User: What surface of the target does this nanobody cover? The target is a phage tail assembly chaperone-like domain-containing protein from Moritella viscosa, possibly just one domain of it.

Target sequence: MQENNTNSELGYLDAEMANETKWSTVRVIRDAKLKATDWLVIKYMGSGESLPDAWKQYRSTLRDIPQSGVEPDAIVWPLKPAIS

Starting nanobody: QVQLVESGGGLVQAGGSLRLSCAASGNLYYAHAMGWYRQTPGSQRELVATIGRNYGRNAGNTNYVDSVKGRFTISGDNAKNTVYLQMSSLKPEDTAVYYCNLEKFDARTLGLYDYWGQGTQVTVSS

Predicted structure:
Amino acid sequence: MQENNTNSELGYLDAEMANETKWSTVRVIRDAKLKATDWLVIKYMGSGESLPDAWKQYRSTLRDIPQSGVEPDAIVWPLKPAIS
Amino acid sequence: QVQLVESGGGLVQAGGSLRLSCAASGNLYYAHAMGWYRQTPGSQRELVATIGRNYGRNAGNTNYVDSVKGRFTISGDNAKNTVYLQMSSLKPEDTAVYYCNLEKFDARTLGLYDYWGQGTQVTVSS
Repeated sequence: MQENNTNSELGYLDAEMANETKWSTVRVIRDAKLKATDWLVIKYMGSGESLPDAWKQYRSTLRDIPQSGVEPDAIVWPLKPAIS
Repeated sequence: QVQLVESGGGLVQAGGSLRLSCAASGNLYYAHAMGWYRQTPGSQRELVATIGRNYGRNAGNTNYVDSVKGRFTISGDNAKNTVYLQMSSLKPEDTAVYYCNLEKFDARTLGLYDYWGQGTQVTVSS
């Protein structure tokens, strides 16, 4: 019987997973999100400009997710800034 | 495979309102966010509003470009896999093609992918 009705909003974290496996999955997703912003880092580096603060904060929030103190199921993923 | 079906665009006078809808279907496993972008000829596509799909117990977190804050509201209906953009106090500068977006993680490639609707024209006359 599936008492646990919690698929996370992400559809990948099963309530029956070991906590270590949940965190491993979160870290993989976090790393993919960080990697998706590397082009911006290169763009601003190439122009000699600083990465905008909103993007610095987005990346910092992503890096800090494992130290956030919430359970993996309770993570609120940051959204990309509305600037580029 | 993901499909996005948009509706709600059109011609409206300045100060008016429109509601855009985007229904998502297909493999939505690992879909993290949905939202709306807009584009005018000769410009890059601009993020307008996004909503996260992080929790079932809360409305998802939202983000807006500054120029629409207080006028546009993004919301979601998880049962229908649909997001809405309620646009109020429309201005001529809001005229653009509006595109629905869905961001999805793929565990096989470990990559993030964007899926796009076909776009719907919003024209705001003065």

Model: It covers a helical face running from the target's Val28 to Lys33, a loop from Val76 to Ala82, and an N-terminal stretch from Leu10 to Tyr12. CDR1 and CDR3 share the helix, CDR1 also reaches the N-terminal stretch, and framework residues lie along the loop. Numbering is sequential along each chain. Every structure and outcome here is computed, not measured.

User: Each step changes the best design so far and is compared with it. What does Leu110Met do in CDR3?

Model: Predicted affinity is about the same, so leucine stays. It only grazes the target's Val28 and Ala32, whereas the flexible methionine settles against Val28. Elsewhere, binder Tyr29 loses contact with target Tyr12.

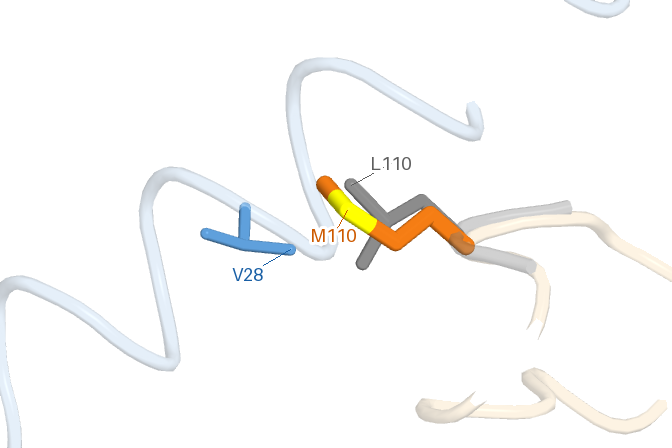
Leu110Met beside target Val28, with the old side chain gray, the new one orange and target residues blue. Here and below, any dashes link polar atoms that lie close in one sampled model; a bond that most other predictions lack is treated as absent in the text.

User: And Arg53Ser, in CDR2?

Model: The prediction is essentially level, and the mutation is not kept. Arginine brushes the target's Glu9, while serine has no stable partner. The pose shifts, bringing binder Tyr30 onto target Thr25 and binder His32 onto target Trp77, without a net benefit.

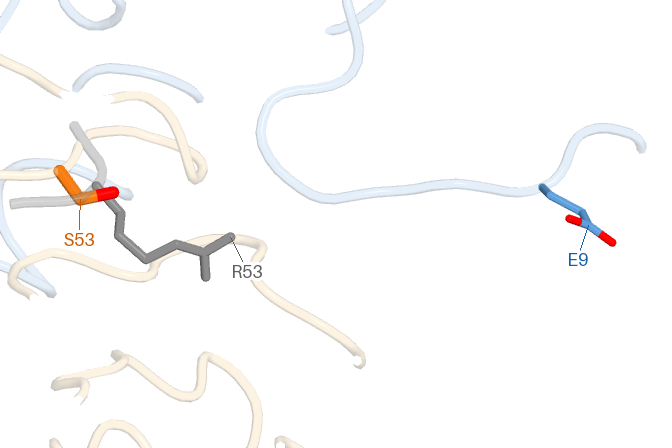
Arg53Ser with the target's Glu9.

User: What about its neighbor, Asn54Gly?

Model: This is predicted to bind far worse. Asparagine lies lightly against the target's Glu9, Ile75, Val76 and Trp77, and with glycine the binder has no reliable placement. Such faint contacts hardly explain the drop, though glycine may make CDR2 too flexible.

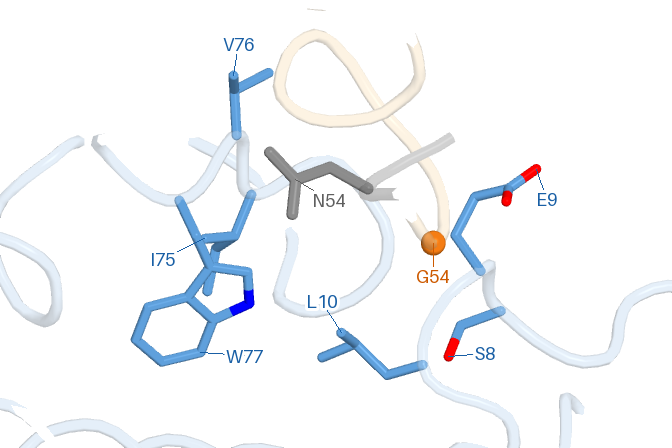
Asn54Gly laid onto the earlier design's pose, with target Ser8, Glu9, Leu10, Ile75, Val76 and Trp77.

User: How does Phe105Leu fare in CDR3?

Model: The modelled interface deteriorates. Phenylalanine covers the target's Val28, Ile29 and Ala32, but leucine misses Ala32. The pose shifts, and although some contacts form elsewhere, binder Asn61 loses its hydrogen bond to the backbone of target Trp77. The broad ring probably fills this hydrophobic patch more fully.

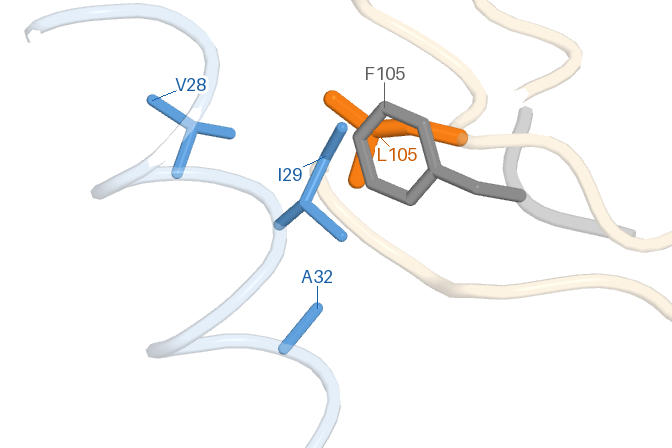
Phe105Leu against target Val28, Ile29 and Ala32.

User: What happens with His32Tyr in CDR1?

Model: Predicted binding hardly changes, so histidine remains. It rests on the target's Ile29 and Lys33 and hydrogen-bonds to that lysine. Tyrosine keeps only the packing on Lys33, and binder Glu103 loses its salt bridge to the same residue. Those polar links may therefore be dispensable.

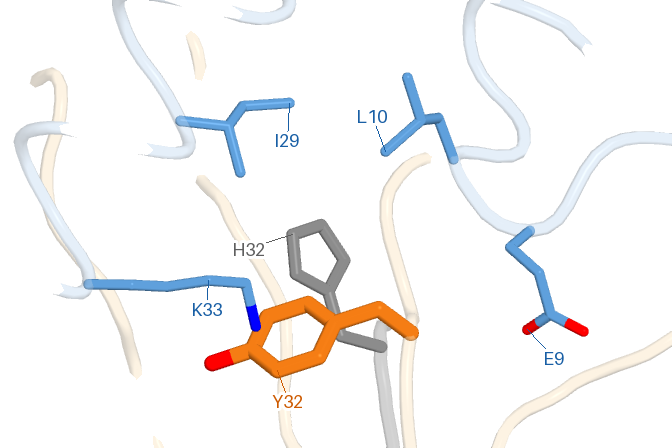
His32Tyr among target Glu9, Leu10, Ile29 and Lys33.

User: And Ile51Phe in CDR2?

Model: It comes out about even in the prediction and is left behind. Isoleucine skims the target's Leu79, and phenylalanine makes no lasting contact. Binder Tyr30, Thr50 and Tyr55 pick up target Thr25, Leu79 and Asp73 respectively, to little effect.

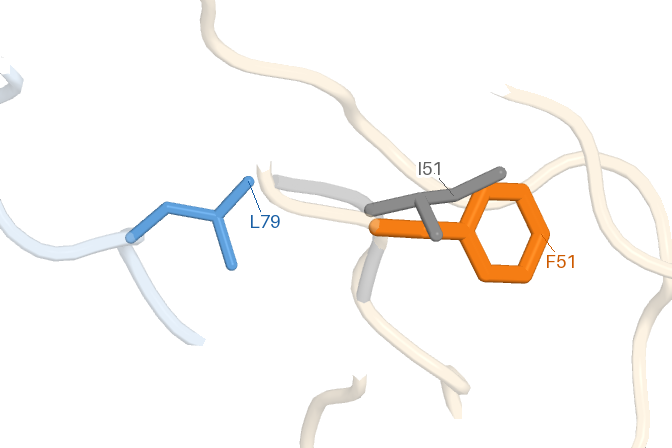
Ile51Phe near the target's Leu79.

User: What does Phe105Glu do?

Model: Predicted affinity is far lower. Where the ring lay across the target's Val28, Ile29 and Ala32, glutamate leaves the binder without a dependable pose. Burying a charge on nonpolar side chains is costly, which would explain why this does more harm than leucine.

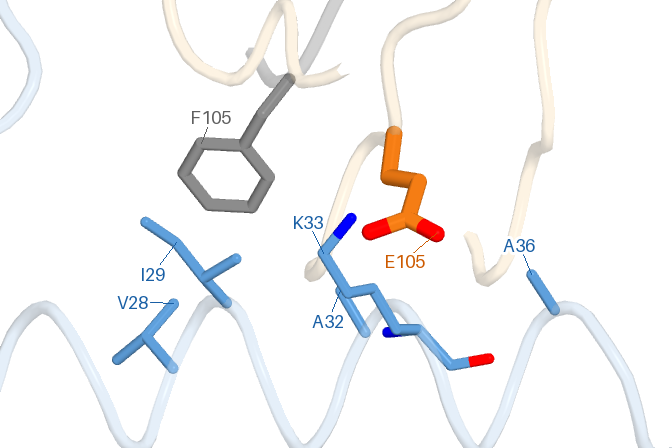
Phe105Glu with target Val28, Ile29, Ala32, Lys33 and Ala36.

User: How about Arg53Asp?

Model: It falls far behind in the prediction. Arginine's light touch on the target's Glu9 gives way to a complex with no trustworthy arrangement. Since serine is tolerated, the likely trouble is the added negative charge, perhaps repelled by Glu9.

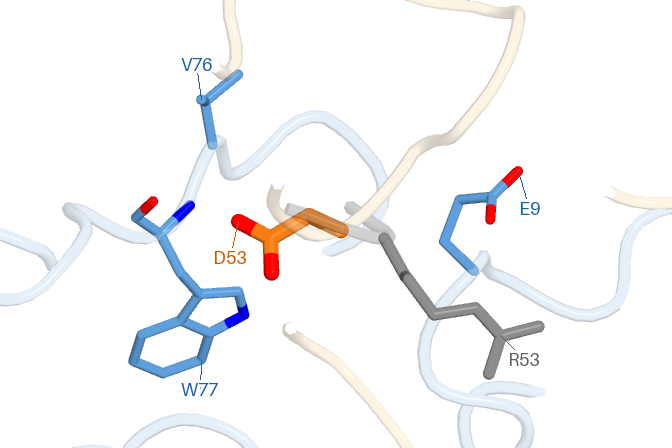
Arg53Asp laid onto the earlier design's pose, with target Glu9, Val76 and Trp77.

User: Does Tyr29His in CDR1 change anything?

Model: Predicted affinity stays much the same, and tyrosine is retained. It leans on the target's Gly11 and Tyr12, while the smaller histidine just reaches Gly11. The pose moves and binder His32 loses its hydrogen bond to target Lys33. This N-terminal contact seems to contribute little.

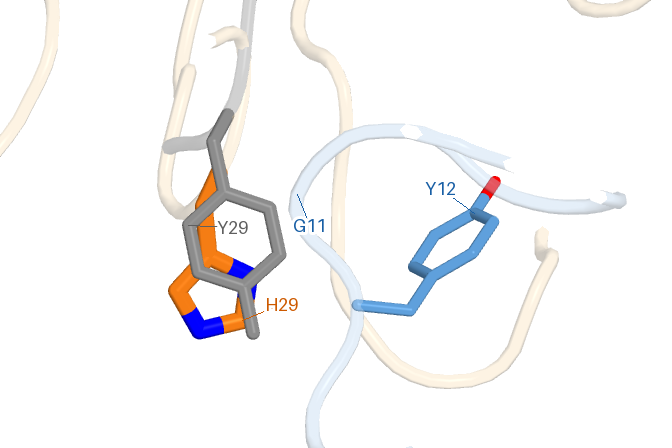
Tyr29His beside target Gly11 and Tyr12.

User: And Arg53Met?

Model: The modelled interface improves, making this the best design so far. Methionine gives up arginine's faint contact with the target's Glu9 and finds no steady partner itself. The pose shifts: binder Tyr29 and Tyr30 leave target Tyr12, Tyr30 gains target Thr25, and binder His32 packs against and hydrogen-bonds to target Trp77.

The benefit appears indirect. Serine also removes the charge and gives some of the same contacts without a gain, so methionine's long nonpolar chain may help seat the binder's loops.

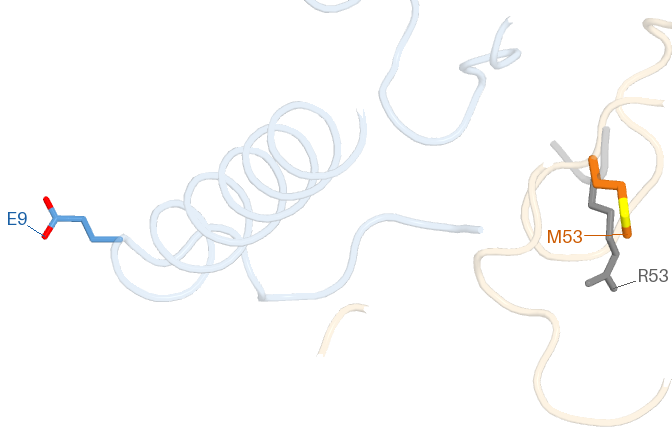
Arg53Met with the target's Glu9.

User: With Met53 carried forward, what does Arg108Ala do in CDR3?

Model: The prediction shows no real difference, so arginine stays. Neither side chain holds a contact with the target, which fits a position with little part in the interface.

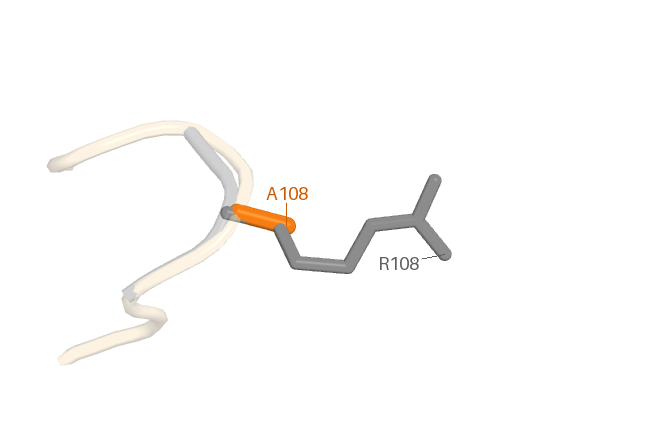
Arg108Ala, with no target residue close enough to be drawn.

User: What about Tyr30Leu in CDR1?

Model: That variant is predicted to bind worse. Tyrosine lies on the target's Thr25 and Ile29, and leucine holds neither. Binder His32 also loses its hydrogen bonds to target Lys33 and Trp77, suggesting that the ring helps position the rest of CDR1.

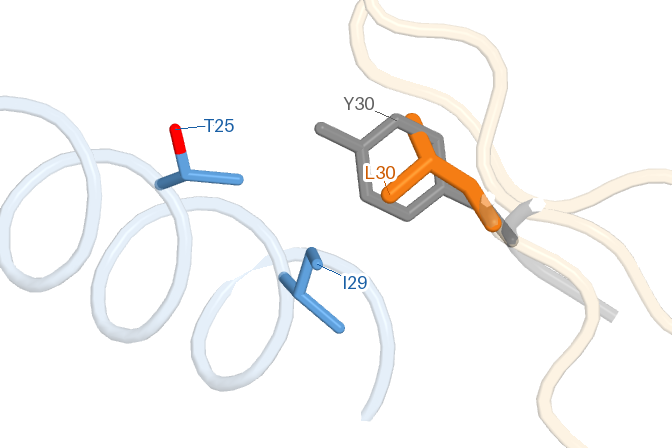
Tyr30Leu near target Thr25 and Ile29.

User: And Tyr30Ile?

Model: The modelled interface deteriorates sharply. Isoleucine keeps the target's Ile29 but trades Thr25 for Met1 and Tyr12. The binder shifts, its Leu28 meeting target Asn7, Ser8 and Glu9, while its His32 and Asn61 lose their hydrogen bonds to target Trp77. The new N-terminal contacts apparently cannot replace the earlier seating.

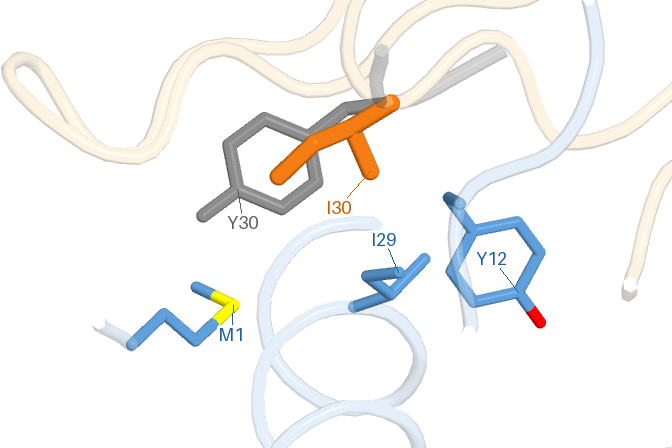
Tyr30Ile with the old binder laid onto the new pose, showing target Met1, Tyr12 and Ile29.

User: How does Gly52Met in CDR2 turn out?

Model: Predicted affinity drops a long way. Glycine only just meets the target's Leu79, whereas methionine presses on Tyr12 and Trp77. The pose shifts, CDR1 gains contacts with target Leu10 to Tyr12, and binder Tyr30 comes off target Thr25 and Ile29. There may be no room for this side chain in the earlier pose.

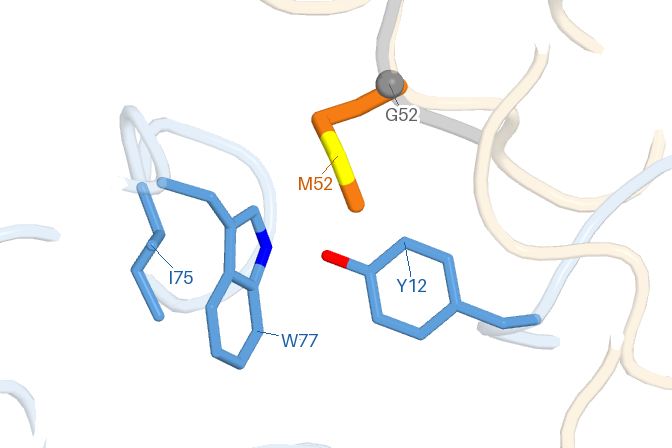
Gly52Met with the old binder laid onto the new pose, showing target Tyr12, Ile75 and Trp77.

User: What does His32Leu do?

Model: It comes out ahead in the prediction and becomes the best design so far. Leucine keeps histidine's packing on the target's Ile29, Lys33 and Trp77, but cannot make its hydrogen bonds to the last two. Binder Asn54 gains hydrogen bonds to the backbone of target Pro72 and Asp73. Meanwhile, binder Tyr30 loses target Ile29, Phe105 loses target Ala32, and Glu103 loses its salt bridge to target Lys80.

Isoleucine, tryptophan and the stem of a lysine make a largely nonpolar site. A compact hydrophobic residue plausibly suits it better than histidine or the bulkier tyrosine.

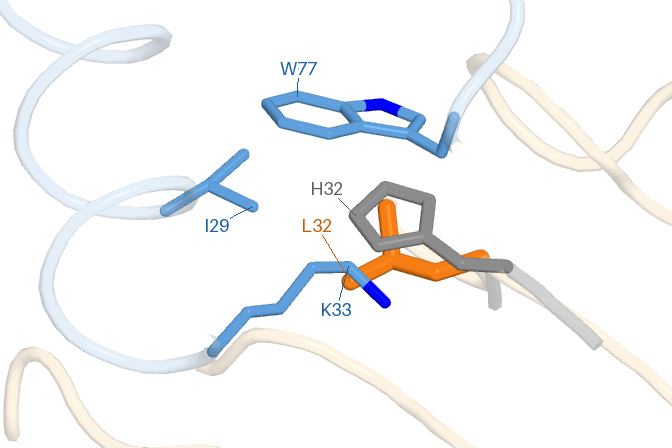
His32Leu among target Ile29, Lys33 and Trp77.

User: With Met53 and Leu32 in place, what about Gly52Tyr?

Model: The design is predicted to bind much worse. Glycine's slight contact with the target's Leu79 is replaced by a ring against Trp77, and the binder adopts a different pose. As with methionine, bulk here seems incompatible with the earlier fit.

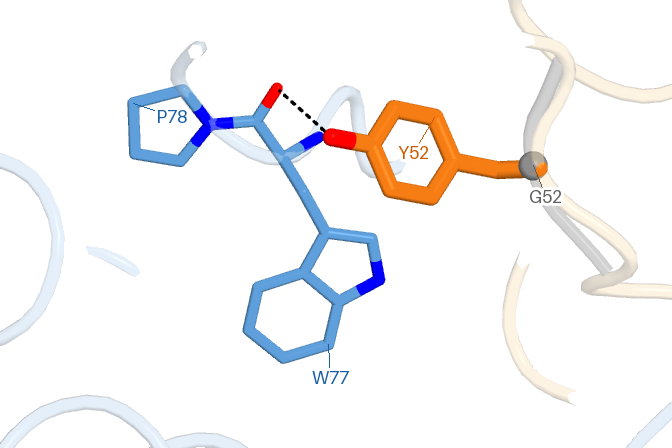
Gly52Tyr with the old binder laid onto the new pose, showing target Trp77 and Pro78.

User: And Tyr30Asn?

Model: Predicted affinity is lower. Tyrosine rests on the target's Thr25, while asparagine has no steady contact. Binder Leu32 also loses target Trp77, Thr50 loses target Leu79, and Asn54 loses its bond to the backbone of target Pro72. Neither this polar residue nor the aliphatic ones seem able to stand in for the ring.

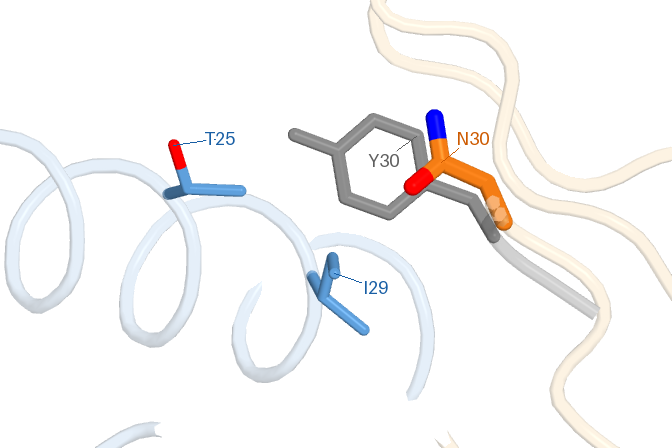
Tyr30Asn near target Thr25 and Ile29.

User: What comes of Ile51Gln?

Model: The modelled interface is about as good as before, and isoleucine stays. Both residues merely graze the target's Leu79, though binder Tyr55 loses a hydrogen bond to target Asp73. With phenylalanine also tolerated, this position looks permissive.

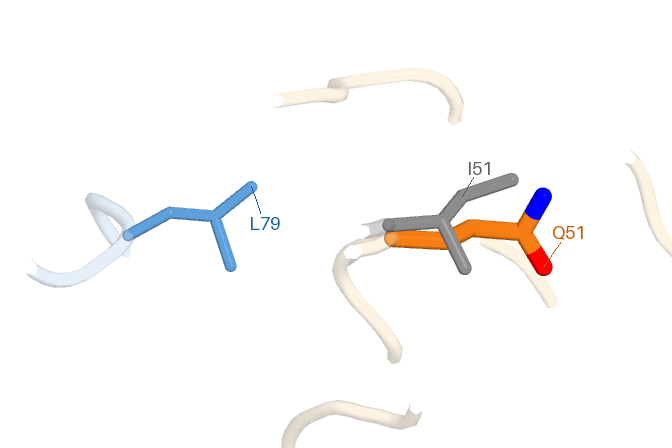
Ile51Gln near the target's Leu79.

User: Which design is best overall?

Model: The one carrying His32Leu/Arg53Met. It is predicted to bind far better than the starting nanobody, though confidence in its modelled interface is only moderate.

Final sequence: QVQLVESGGGLVQAGGSLRLSCAASGNLYYALAMGWYRQTPGSQRELVATIGMNYGRNAGNTNYVDSVKGRFTISGDNAKNTVYLQMSSLKPEDTAVYYCNLEKFDARTLGLYDYWGQGTQVTVSS

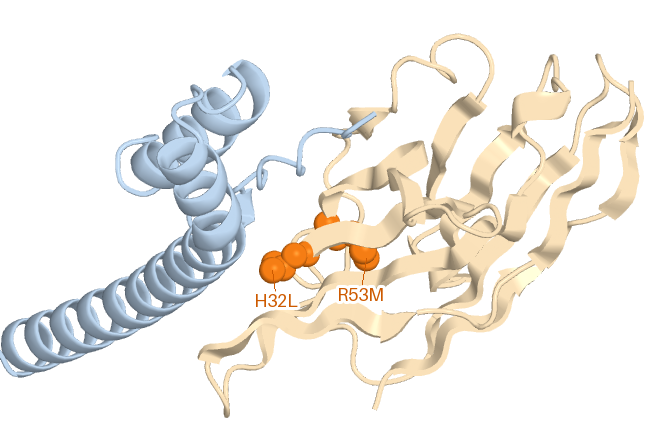
The whole final complex, with the target pale blue, the binder pale orange and the side chains that differ from the start as orange spheres.

User: So what does this target want from a binder?

Model: On the target's helix, the predictions favor aromatic and hydrophobic side chains. Binder Tyr30 sits on target Thr25, Phe105 covers target Thr25, Val28 and Ile29, and the compact Leu32 links target Ile29 and Lys33 with Trp77 in the loop. Binder Leu110 and Leu112 add packing, and Glu103 pairs with target Lys33.

Along the target's loop, the model relies on polar side chains that bond to backbone: binder Asn54 to target Pro72, Asp73 and Ile75, Asn61 to target Trp77, and Asn63 to target Lys80. Binder Tyr55 meets target Asp73, Thr50 meets target Leu79, and Leu47 and Val65 meet target Ala82. Of these binder residues, only Asn54 is tested by mutation. In CDR2 the predictions also favor glycine at 52 and methionine at 53, while binder positions 29, 51, 108 and 110 tolerate the changes tried.

They argue against bulk at 52, negative charge at 53 or 105, glycine at 54, losing the rings at 30 or 105, and giving up the hold on the helix and loop for contacts with the target's N-terminal stretch.